Side-chain swaps in a minibinder against a DUF600 family protein

The target was a DUF600 family protein from Periweissella cryptocerci, possibly a single domain of it: MLENELAPLYNELSNEVIITIPKDWTEVHYLGEVESQEKSTASIFYFKEKNGNNNFIRSNDIPDIYNVSEAEYDKHIDNMDTIIVKMYREFIDNKQAPWDQIKMSLTPDGKFNVDFIYGALQNMETRLMNL

The starting design was a 75-residue minibinder: MILEKFKNKFPNIADIKQREYEDVVKIYIKVKAGRKAAKKIVNEIKSDPEFRELYGDRAVFRVKYPGSGSWQKIP

In silico complex, binder last:
Amino acid sequence: MLENELAPLYNELSNEVIITIPKDWTEVHYLGEVESQEKSTASIFYFKEKNGNNNFIRSNDIPDIYNVSEAEYDKHIDNMDTIIVKMYREFIDNKQAPWDQIKMSLTPDGKFNVDFIYGALQNMETRLMNL
Amino acid sequence: MILEKFKNKFPNIADIKQREYEDVVKIYIKVKAGRKAAKKIVNEIKSDPEFRELYGDRAVFRVKYPGSGSWQKIP
Repeated sequence: MLENELAPLYNELSNEVIITIPKDWTEVHYLGEVESQEKSTASIFYFKEKNGNNNFIRSNDIPDIYNVSEAEYDKHIDNMDTIIVKMYREFIDNKQAPWDQIKMSLTPDGKFNVDFIYGALQNMETRLMNL
Repeated sequence: MILEKFKNKFPNIADIKQREYEDVVKIYIKVKAGRKAAKKIVNEIKSDPEFRELYGDRAVFRVKYPGSGSWQKIP
């Protein structure tokens, strides 16, 4: 069943996102995409520091802000990409409609919400940031 | 095309191409230098008046640089 195959992957993805963040946080939004024709994936997430100024921090700024290794950050992103490719493959293997984008929202209590987005690609960052 | 302008302007661009979708245009850039150079290039392209007139808010960027395993998003 598709849900049985997805449940461990949701946990793997949330854990990979969490271990990438070097500070306590209050909310996280992961945005991923898969393009099978270009054999490409892309991952980014946004988070708020627990005692911060209520602004989202872009994950690709983590090496600059927290002096974290660029290689370590890139490895975490690569791992997220591997996980969402597995999710995408599970949809195909279960003859479900393939999605283009995935959004995962996390809270510190370990709860998460996952949305799969089908159809035309949109600028998810702008919608999240109210830009 | 405007992408050739940027390839000529930025020596660290190894390759640049675009792919049009219904609502967005994806700009794919291979960069010869590291992540900081890639971020700077994207920001300069986004600020170019000709680029903004042609693409506006429709453009999204995907970059590869030495050390990246996959395409990276630079918003």

The site was strongly acidic. Target strands supplied Glu33, Glu35, Ser40 to Ile44 and Tyr46, with Glu38 and Arg58 in loops. Helices contributed Asn60, Asp61, Asp64, Glu70, Asp74, Ile77, Asp78 and Asp81, and the stretch from Leu121 to Arg127 completed the surface. All structures and effects on binding described here were computed, not measured. Each variant was compared with the parent, meaning the best design up to that point.

The first variant was p.Arg35Glu, in the binder's second helix. The starting design could not be placed reliably on the target, so Arg35 had no assignable partners. The swap was predicted to hurt binding. The placement stayed uncertain, although an added acid may have been unwelcome near so acidic a surface.

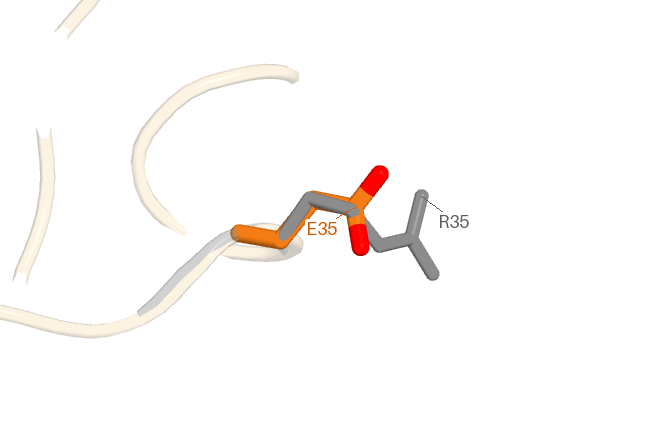
The p.Arg35Glu swap, old binder overlaid on the new pose, with the old side chain gray, the new one orange and no target residue (blue in the close-ups) near enough to draw. Each close-up shows one of several predicted models, with close polar atoms joined by dashes; only those that persist from model to model count as bonds in the text.

Next came p.Lys17Phe/p.Arg35Lys/p.Tyr65Pro/p.Ser68Asn, spanning the first strand, second helix and a loop, again with no known contacts to start from. With these swaps, predicted affinity fell. No dependable pose emerged to explain why.

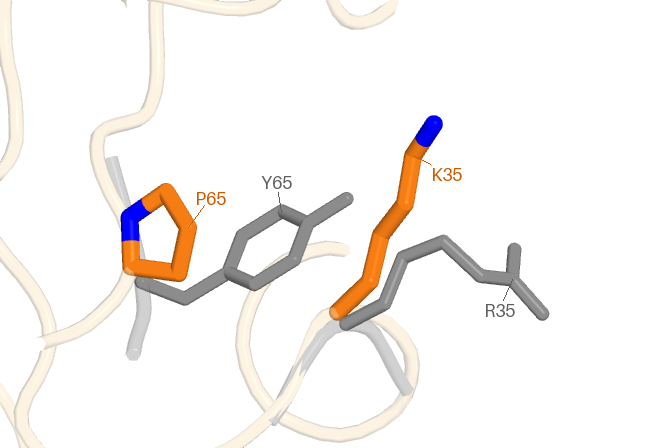
The p.Arg35Lys/p.Tyr65Pro swaps, old binder overlaid on the new pose, with no target residue in range.

The swap p.Val60Glu changed a third-strand valine whose partners were likewise unknown. It left a stronger predicted binder and became the parent. The binder now had a defined pose, but Glu60 lay near the like-charged target Glu33, so its contacts did not explain the gain.

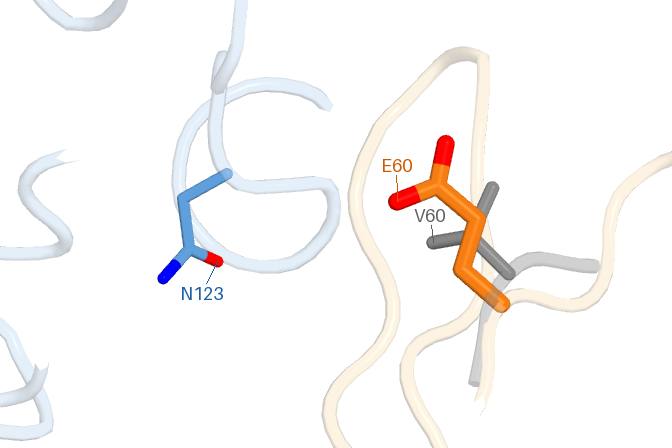
The p.Val60Glu swap with target Asn123.

In the binder's C-terminal loop, p.Lys73Phe replaced a lysine that rested against target Ile44. It was expected to leave the complex about as stable, and was not kept. The ring retained Ile44 and reached target Met124, which binder Glu60 also now contacted. The lysine's charge was apparently dispensable.

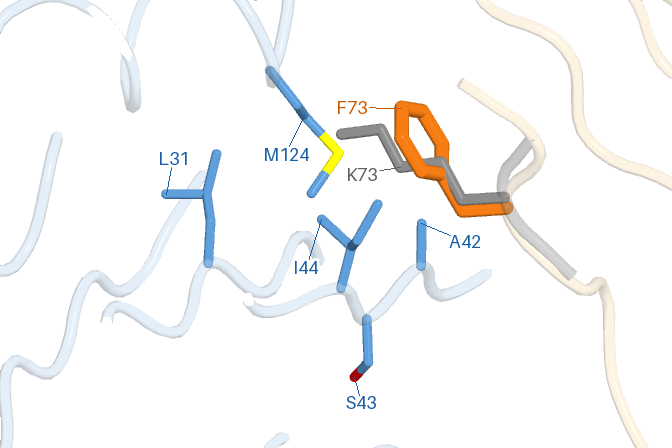
The p.Lys73Phe swap with target Ala42, Ile44 and Met124.

Then came p.Arg19His/p.Lys39His/p.Trp71Leu/p.Lys73Tyr. On the target, Arg19 had engaged Gln37 and Glu38, Lys39 had paired with Asp61 and Asp64, Trp71 had grazed Ser40 to Ala42 and Asp81, and Lys73 had met Ile44. Predicted binding stayed flat, and the parent stood. His19 hydrogen-bonded to Glu38, His39 only brushed Asn60, Leu71 leaned on Ser40, and Tyr73 covered Ile44 and Met124. New packing may have offset the lost salt bridges.

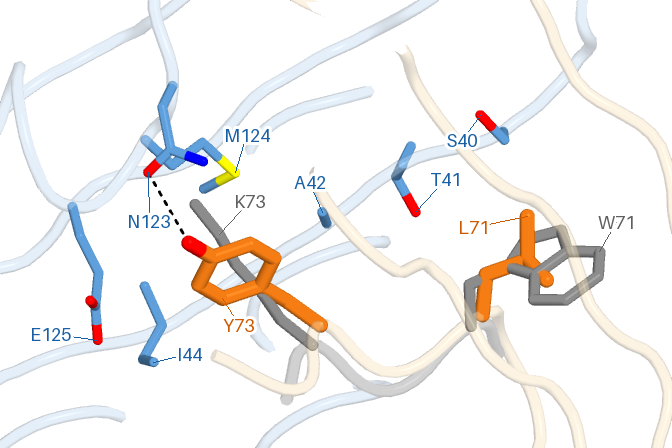
The p.Trp71Leu/p.Lys73Tyr swaps with target Ser40, Ile44 and Met124.

In p.Gln72Arg/p.Lys73Phe, the outgoing glutamine had only skimmed target Tyr73, Asp74, Ile77 and Asp78, while the lysine lay on Ile44. The pair was predicted to help binding greatly and was carried forward. Arg72 formed salt bridges with Asp74 and Asp78, hydrogen-bonded to the Asp74 backbone and lay against Ile77, while Phe73 kept Ile44. Since Phe73 alone had been neutral, the arginine probably drove the gain, its long stem and charged tip suiting a helix face that mixed isoleucine with acids.

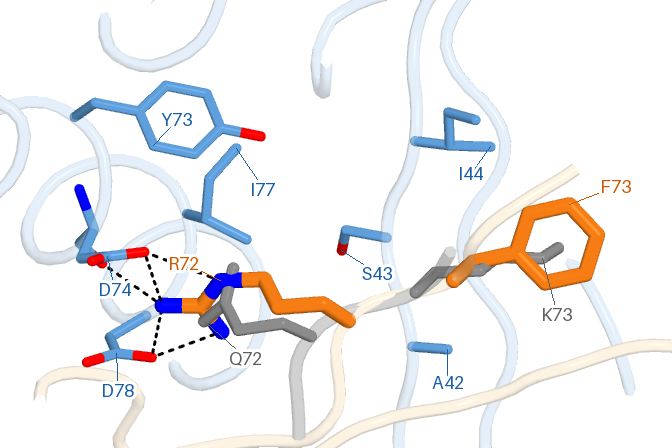
The p.Gln72Arg/p.Lys73Phe swaps with target Ile44, Asp74, Ile77 and Asp78.

Nearby, p.Ser68Pro replaced a loop serine in glancing contact with target Asp74 and Asp78. With proline there, predicted affinity fell sharply. Pro68 found no lasting partner, binder Tyr65 lost target Asp74, and binder Lys39 lost its hydrogen bond to target Asn60. Proline's restricted backbone may have distorted the loop.

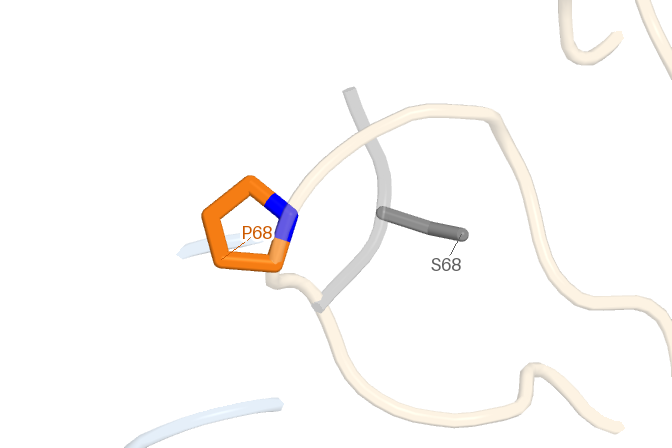
The p.Ser68Pro swap, old binder overlaid on the new pose, with no target residue in range.

The variant p.Arg62Leu/p.Pro75Gln altered a third-strand arginine paired with target Glu33 and a terminal proline lying on target Ile44 and Arg58. It left an equally good predicted binder and was set aside. Leu62 just reached Ala42, and the Gln75 backbone hydrogen-bonded to Arg58. Binder Tyr21 took over target Glu35 from Lys26 and Tyr28, so gains and losses may have balanced.

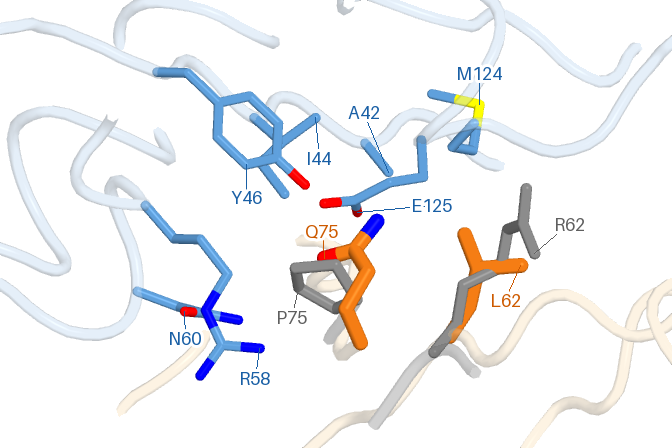
The p.Arg62Leu/p.Pro75Gln swaps with target Ala42, Ile44 and Arg58.

In p.Tyr21Asn/p.Ile74Asn, the first-strand tyrosine had rested on target Leu121 and the loop isoleucine had brushed target Asn60. The pair was expected to weaken the complex severely. Asn21 held no steady contact, while the Asn74 backbone hydrogen-bonded to Arg58 and Asn60. Binder Lys39 lost its bond to Asn60 and sat near the like-charged Arg58. Lost aromatic packing was a plausible cause, but neither swap was tested alone.

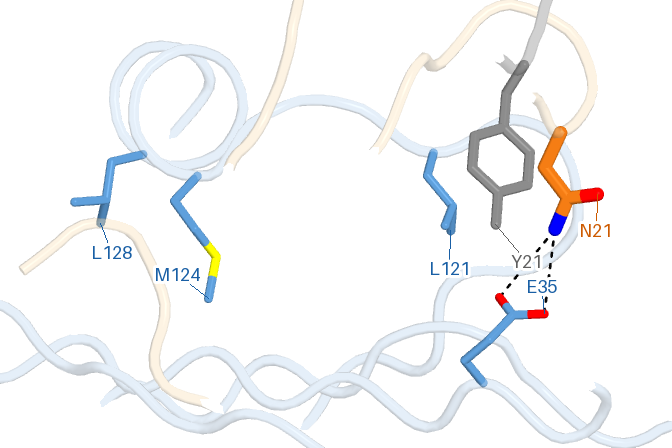
The p.Tyr21Asn swap with target Glu35, Leu121 and Met124.

On the second strand, p.Tyr28Phe removed a hydroxyl bonded to target Glu35. Predicted binding stayed level, and the swap was not kept. Phe28 settled against target Glu38 while binder Tyr21 picked up a hydrogen bond to Glu35, perhaps compensating.

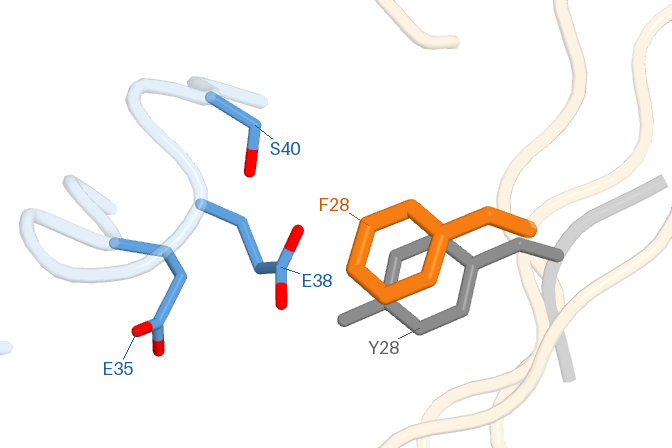
The p.Tyr28Phe swap with target Glu35, Glu38 and Ser40.

The variant p.Lys26Ile/p.Tyr28Phe/p.Arg35Lys/p.Lys39Tyr touched the second strand and helix. On the target, Lys26 had paired with Glu33 and Glu35, Tyr28 had bonded to Glu35, Arg35 had bridged Asp64 and Glu70, and Lys39 had bridged Asp61 and Asp64. The combination was predicted to hurt binding badly. The binder could no longer be placed reliably. Phe28 alone had been tolerated, which pointed toward the basic residues without singling one out.

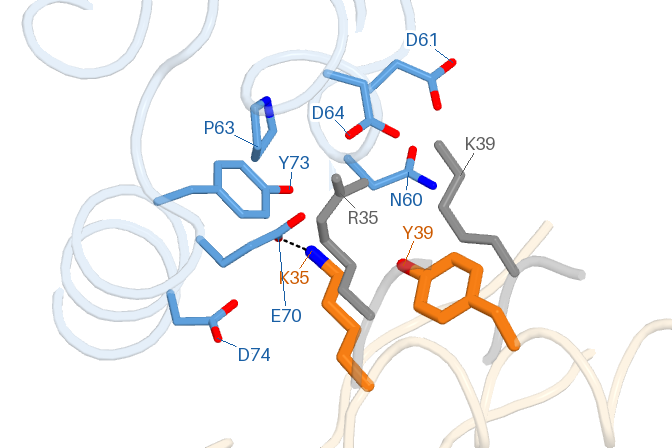
The p.Arg35Lys/p.Lys39Tyr swaps with target Asp61, Asp64 and Glu70.

In p.Arg19Gln/p.Glu22Ile/p.Tyr28His/p.Lys39Thr, Arg19 had no steady partner on this parent, Glu22 had grazed target Ala120, Tyr28 had bonded to target Glu35, and Lys39 had held target Asn60, Asp61 and Asp64. With these swaps, predicted affinity fell. Gln19, His28 and Thr39 made only faint contacts, and Ile22 no lasting ones, though binder Lys36 took up Asp64. The lost Lys39 salt bridges may have contributed, but an earlier combination had absorbed that loss.

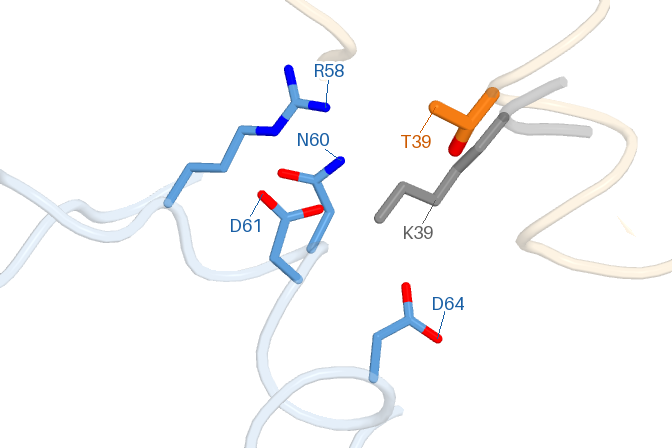
The p.Lys39Thr swap with target Arg58, Asn60, Asp61 and Asp64.

The single swap p.Arg19Val replaced the same unengaged first-strand arginine. It left a predicted binder of about equal strength and was not adopted. Val19 nestled against target Glu38, and the hydrogen bond to target Glu35 passed from binder Tyr28 to Tyr21. This position seemed not to need a charge.

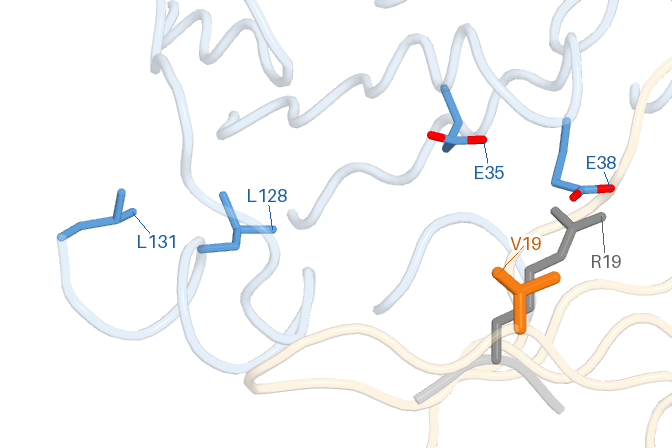
The p.Arg19Val swap with target Glu35 and Glu38.

Back in the loop, p.Arg72Phe replaced the arginine that engaged target Asp74, Ile77 and Asp78. It was expected to weaken the complex greatly. The pose shifted, Phe72 merely skimmed Thr41, Asp78 and Asp81, and binder Arg35 lost target Asn60, Pro63 and Asp64. Bulk apparently could not substitute for charge and hydrogen bonding.

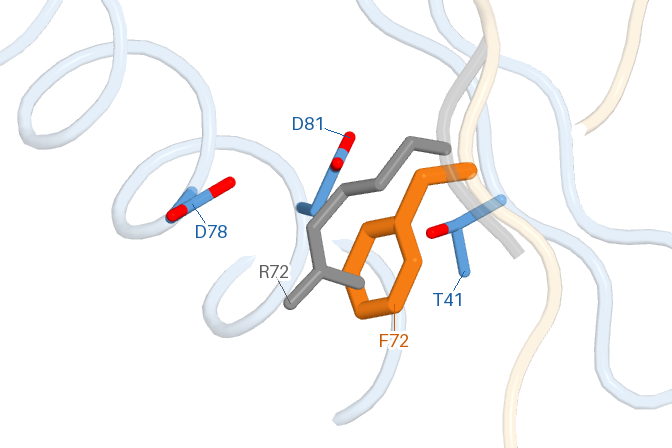
The p.Arg72Phe swap, old binder overlaid on the new pose, with target Thr41, Asp78 and Asp81.

The variant p.Arg19Val/p.Asp23Asn/p.Arg62Leu/p.Pro75Gln combined earlier swaps with a new one in a loop. Arg19 and Asp23 had lacked steady partners, Arg62 had paired with target Glu33, and Pro75 had lain on target Ile44 and Arg58. Predicted binding went up, and this became the parent. On the target, Val19 met Glu38, Leu62 brushed Glu33 and Ala42, and Gln75 hydrogen-bonded to Tyr46 and Arg58. Binder Tyr21 took over Glu35, and Trp71 gained a backbone-to-backbone bond with Thr41.

Asn23 made no lasting contact, but removing an acid may have eased long-range repulsion. The other swaps had been neutral in smaller sets, yet Asn23 was never tested alone, so the credit stayed with the combination.

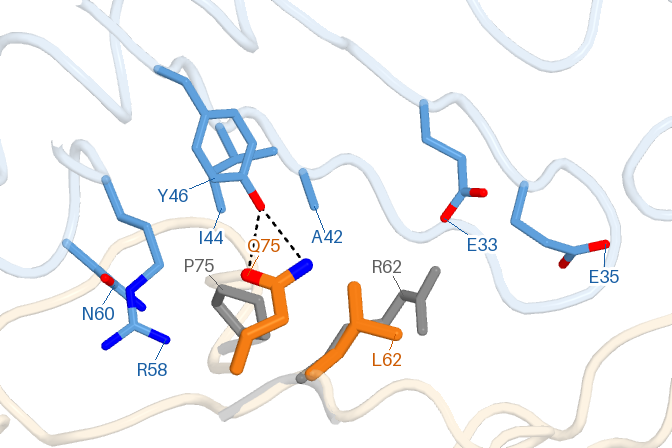
The p.Arg62Leu/p.Pro75Gln swaps with target Glu33, Ala42, Tyr46 and Arg58.

On this parent, p.Tyr28Phe was tried with the tyrosine now lying on target Glu38 and hydrogen-bonding to Ser40. It was predicted not to change binding appreciably, and tyrosine stayed. Phe28 rested against both residues, again suggesting that the hydroxyl was dispensable.

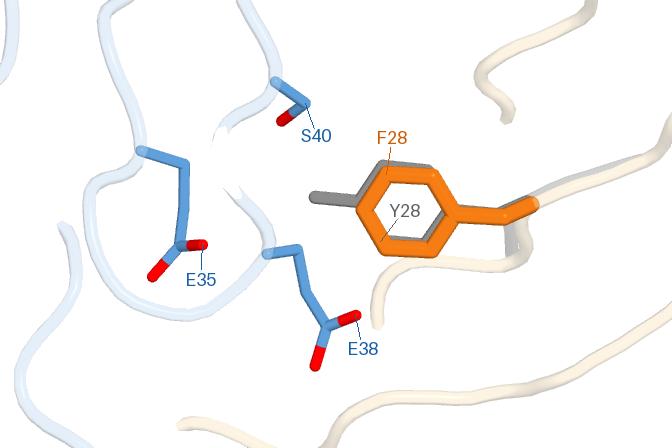
The p.Tyr28Phe swap on the newer parent with target Glu35, Glu38 and Ser40.

On the same strand, p.Lys26Asp reversed the charge of a residue paired with target Glu33. With aspartate there, predicted affinity dropped steeply. Asp26 sat close to Glu33, and binder Phe73 lost target Ser43. An attraction had probably become a repulsion, at an acid that already had binder Glu60 nearby.

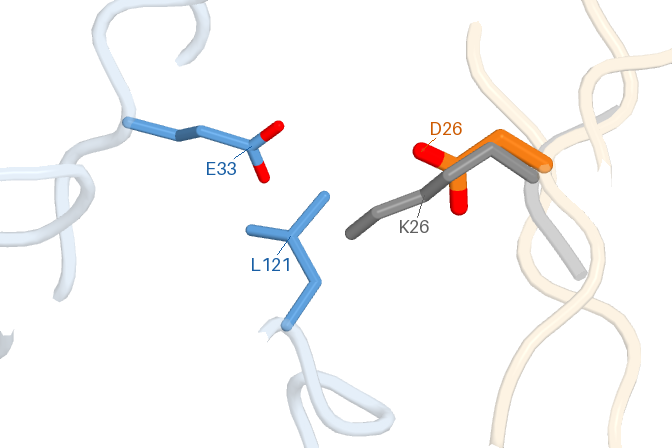
The p.Lys26Asp swap with target Glu33 and Leu121.

The loop swap p.Arg72Pro replaced the arginine that still bridged target Asp74 and Asp78 and lay on Ile77. It left a far weaker predicted binder. The pose moved, Pro72 only grazed target Glu38 to Ser40, and binder Gly69 and Ser70 lost their hydrogen bonds to the acidic helix. As with phenylalanine, losing the charged anchor was the likely cause, perhaps compounded by backbone strain.

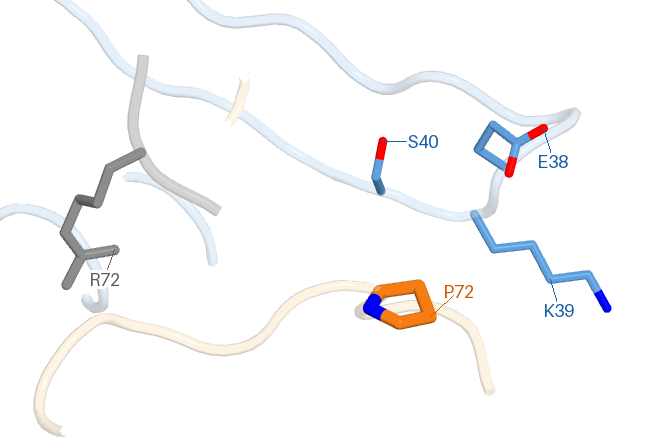
The p.Arg72Pro swap, old binder overlaid on the new pose, with target Glu38, Lys39 and Ser40.

The variant p.Ile2Val/p.Ser47Ala changed a residue in each binder helix, neither in steady contact with the target. It was expected to leave the complex essentially unchanged and was not kept. The new residues also stayed clear of the target, which probably explained the indifference.

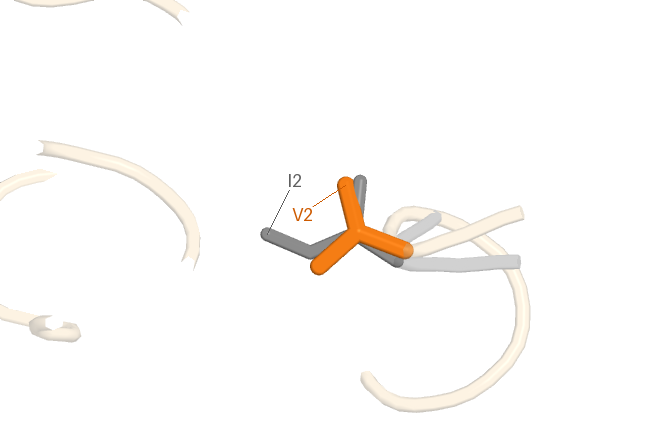
The p.Ile2Val swap, with no target residue in range.

The best design overall carried p.Arg19Val/p.Asp23Asn/p.Val60Glu/p.Arg62Leu/p.Gln72Arg/p.Lys73Phe/p.Pro75Gln. It had a confidently modelled interface and was predicted to bind far better than the start: MILEKFKNKFPNIADIKQVEYENVVKIYIKVKAGRKAAKKIVNEIKSDPEFRELYGDRAEFLVKYPGSGSWRFIQ

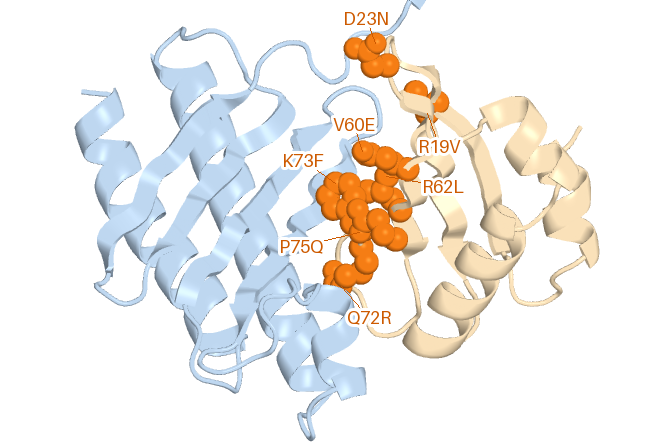
The whole final complex, target pale blue and binder pale orange, with side chains that differ from the start as orange spheres.

The predictions favored, above all, positive side chains facing the target's acids. The clearest cases were binder Arg72 against Asp74 and Asp78, with its stem on Ile77, and binder Lys26 against Glu33. Binder Arg35 and Lys39 served the patch of Asp61, Asp64 and Glu70, though their individual worth in this pose was never isolated. The loop around Arg72 added hydrogen bonds from Tyr65, Gly69 and Ser70 to target Asp74, Asp78 and Asp81.

Aromatic residues covered much of the rest, with binder Tyr21 on target Glu35 and Leu121, Phe73 on Ala42 to Ile44, and either tyrosine or phenylalanine at 28 beside Glu38. Binder positions 19, 62, 73 and 75 tolerated quite different side chains, while Glu60 was favored for reasons its contacts did not reveal. The predictions argued against an acid at binder position 26 or 35, proline at 68, giving up Arg72, exchanging Tyr21 and Ile74 together for asparagines, and replacing several of the acid-facing basic residues at once.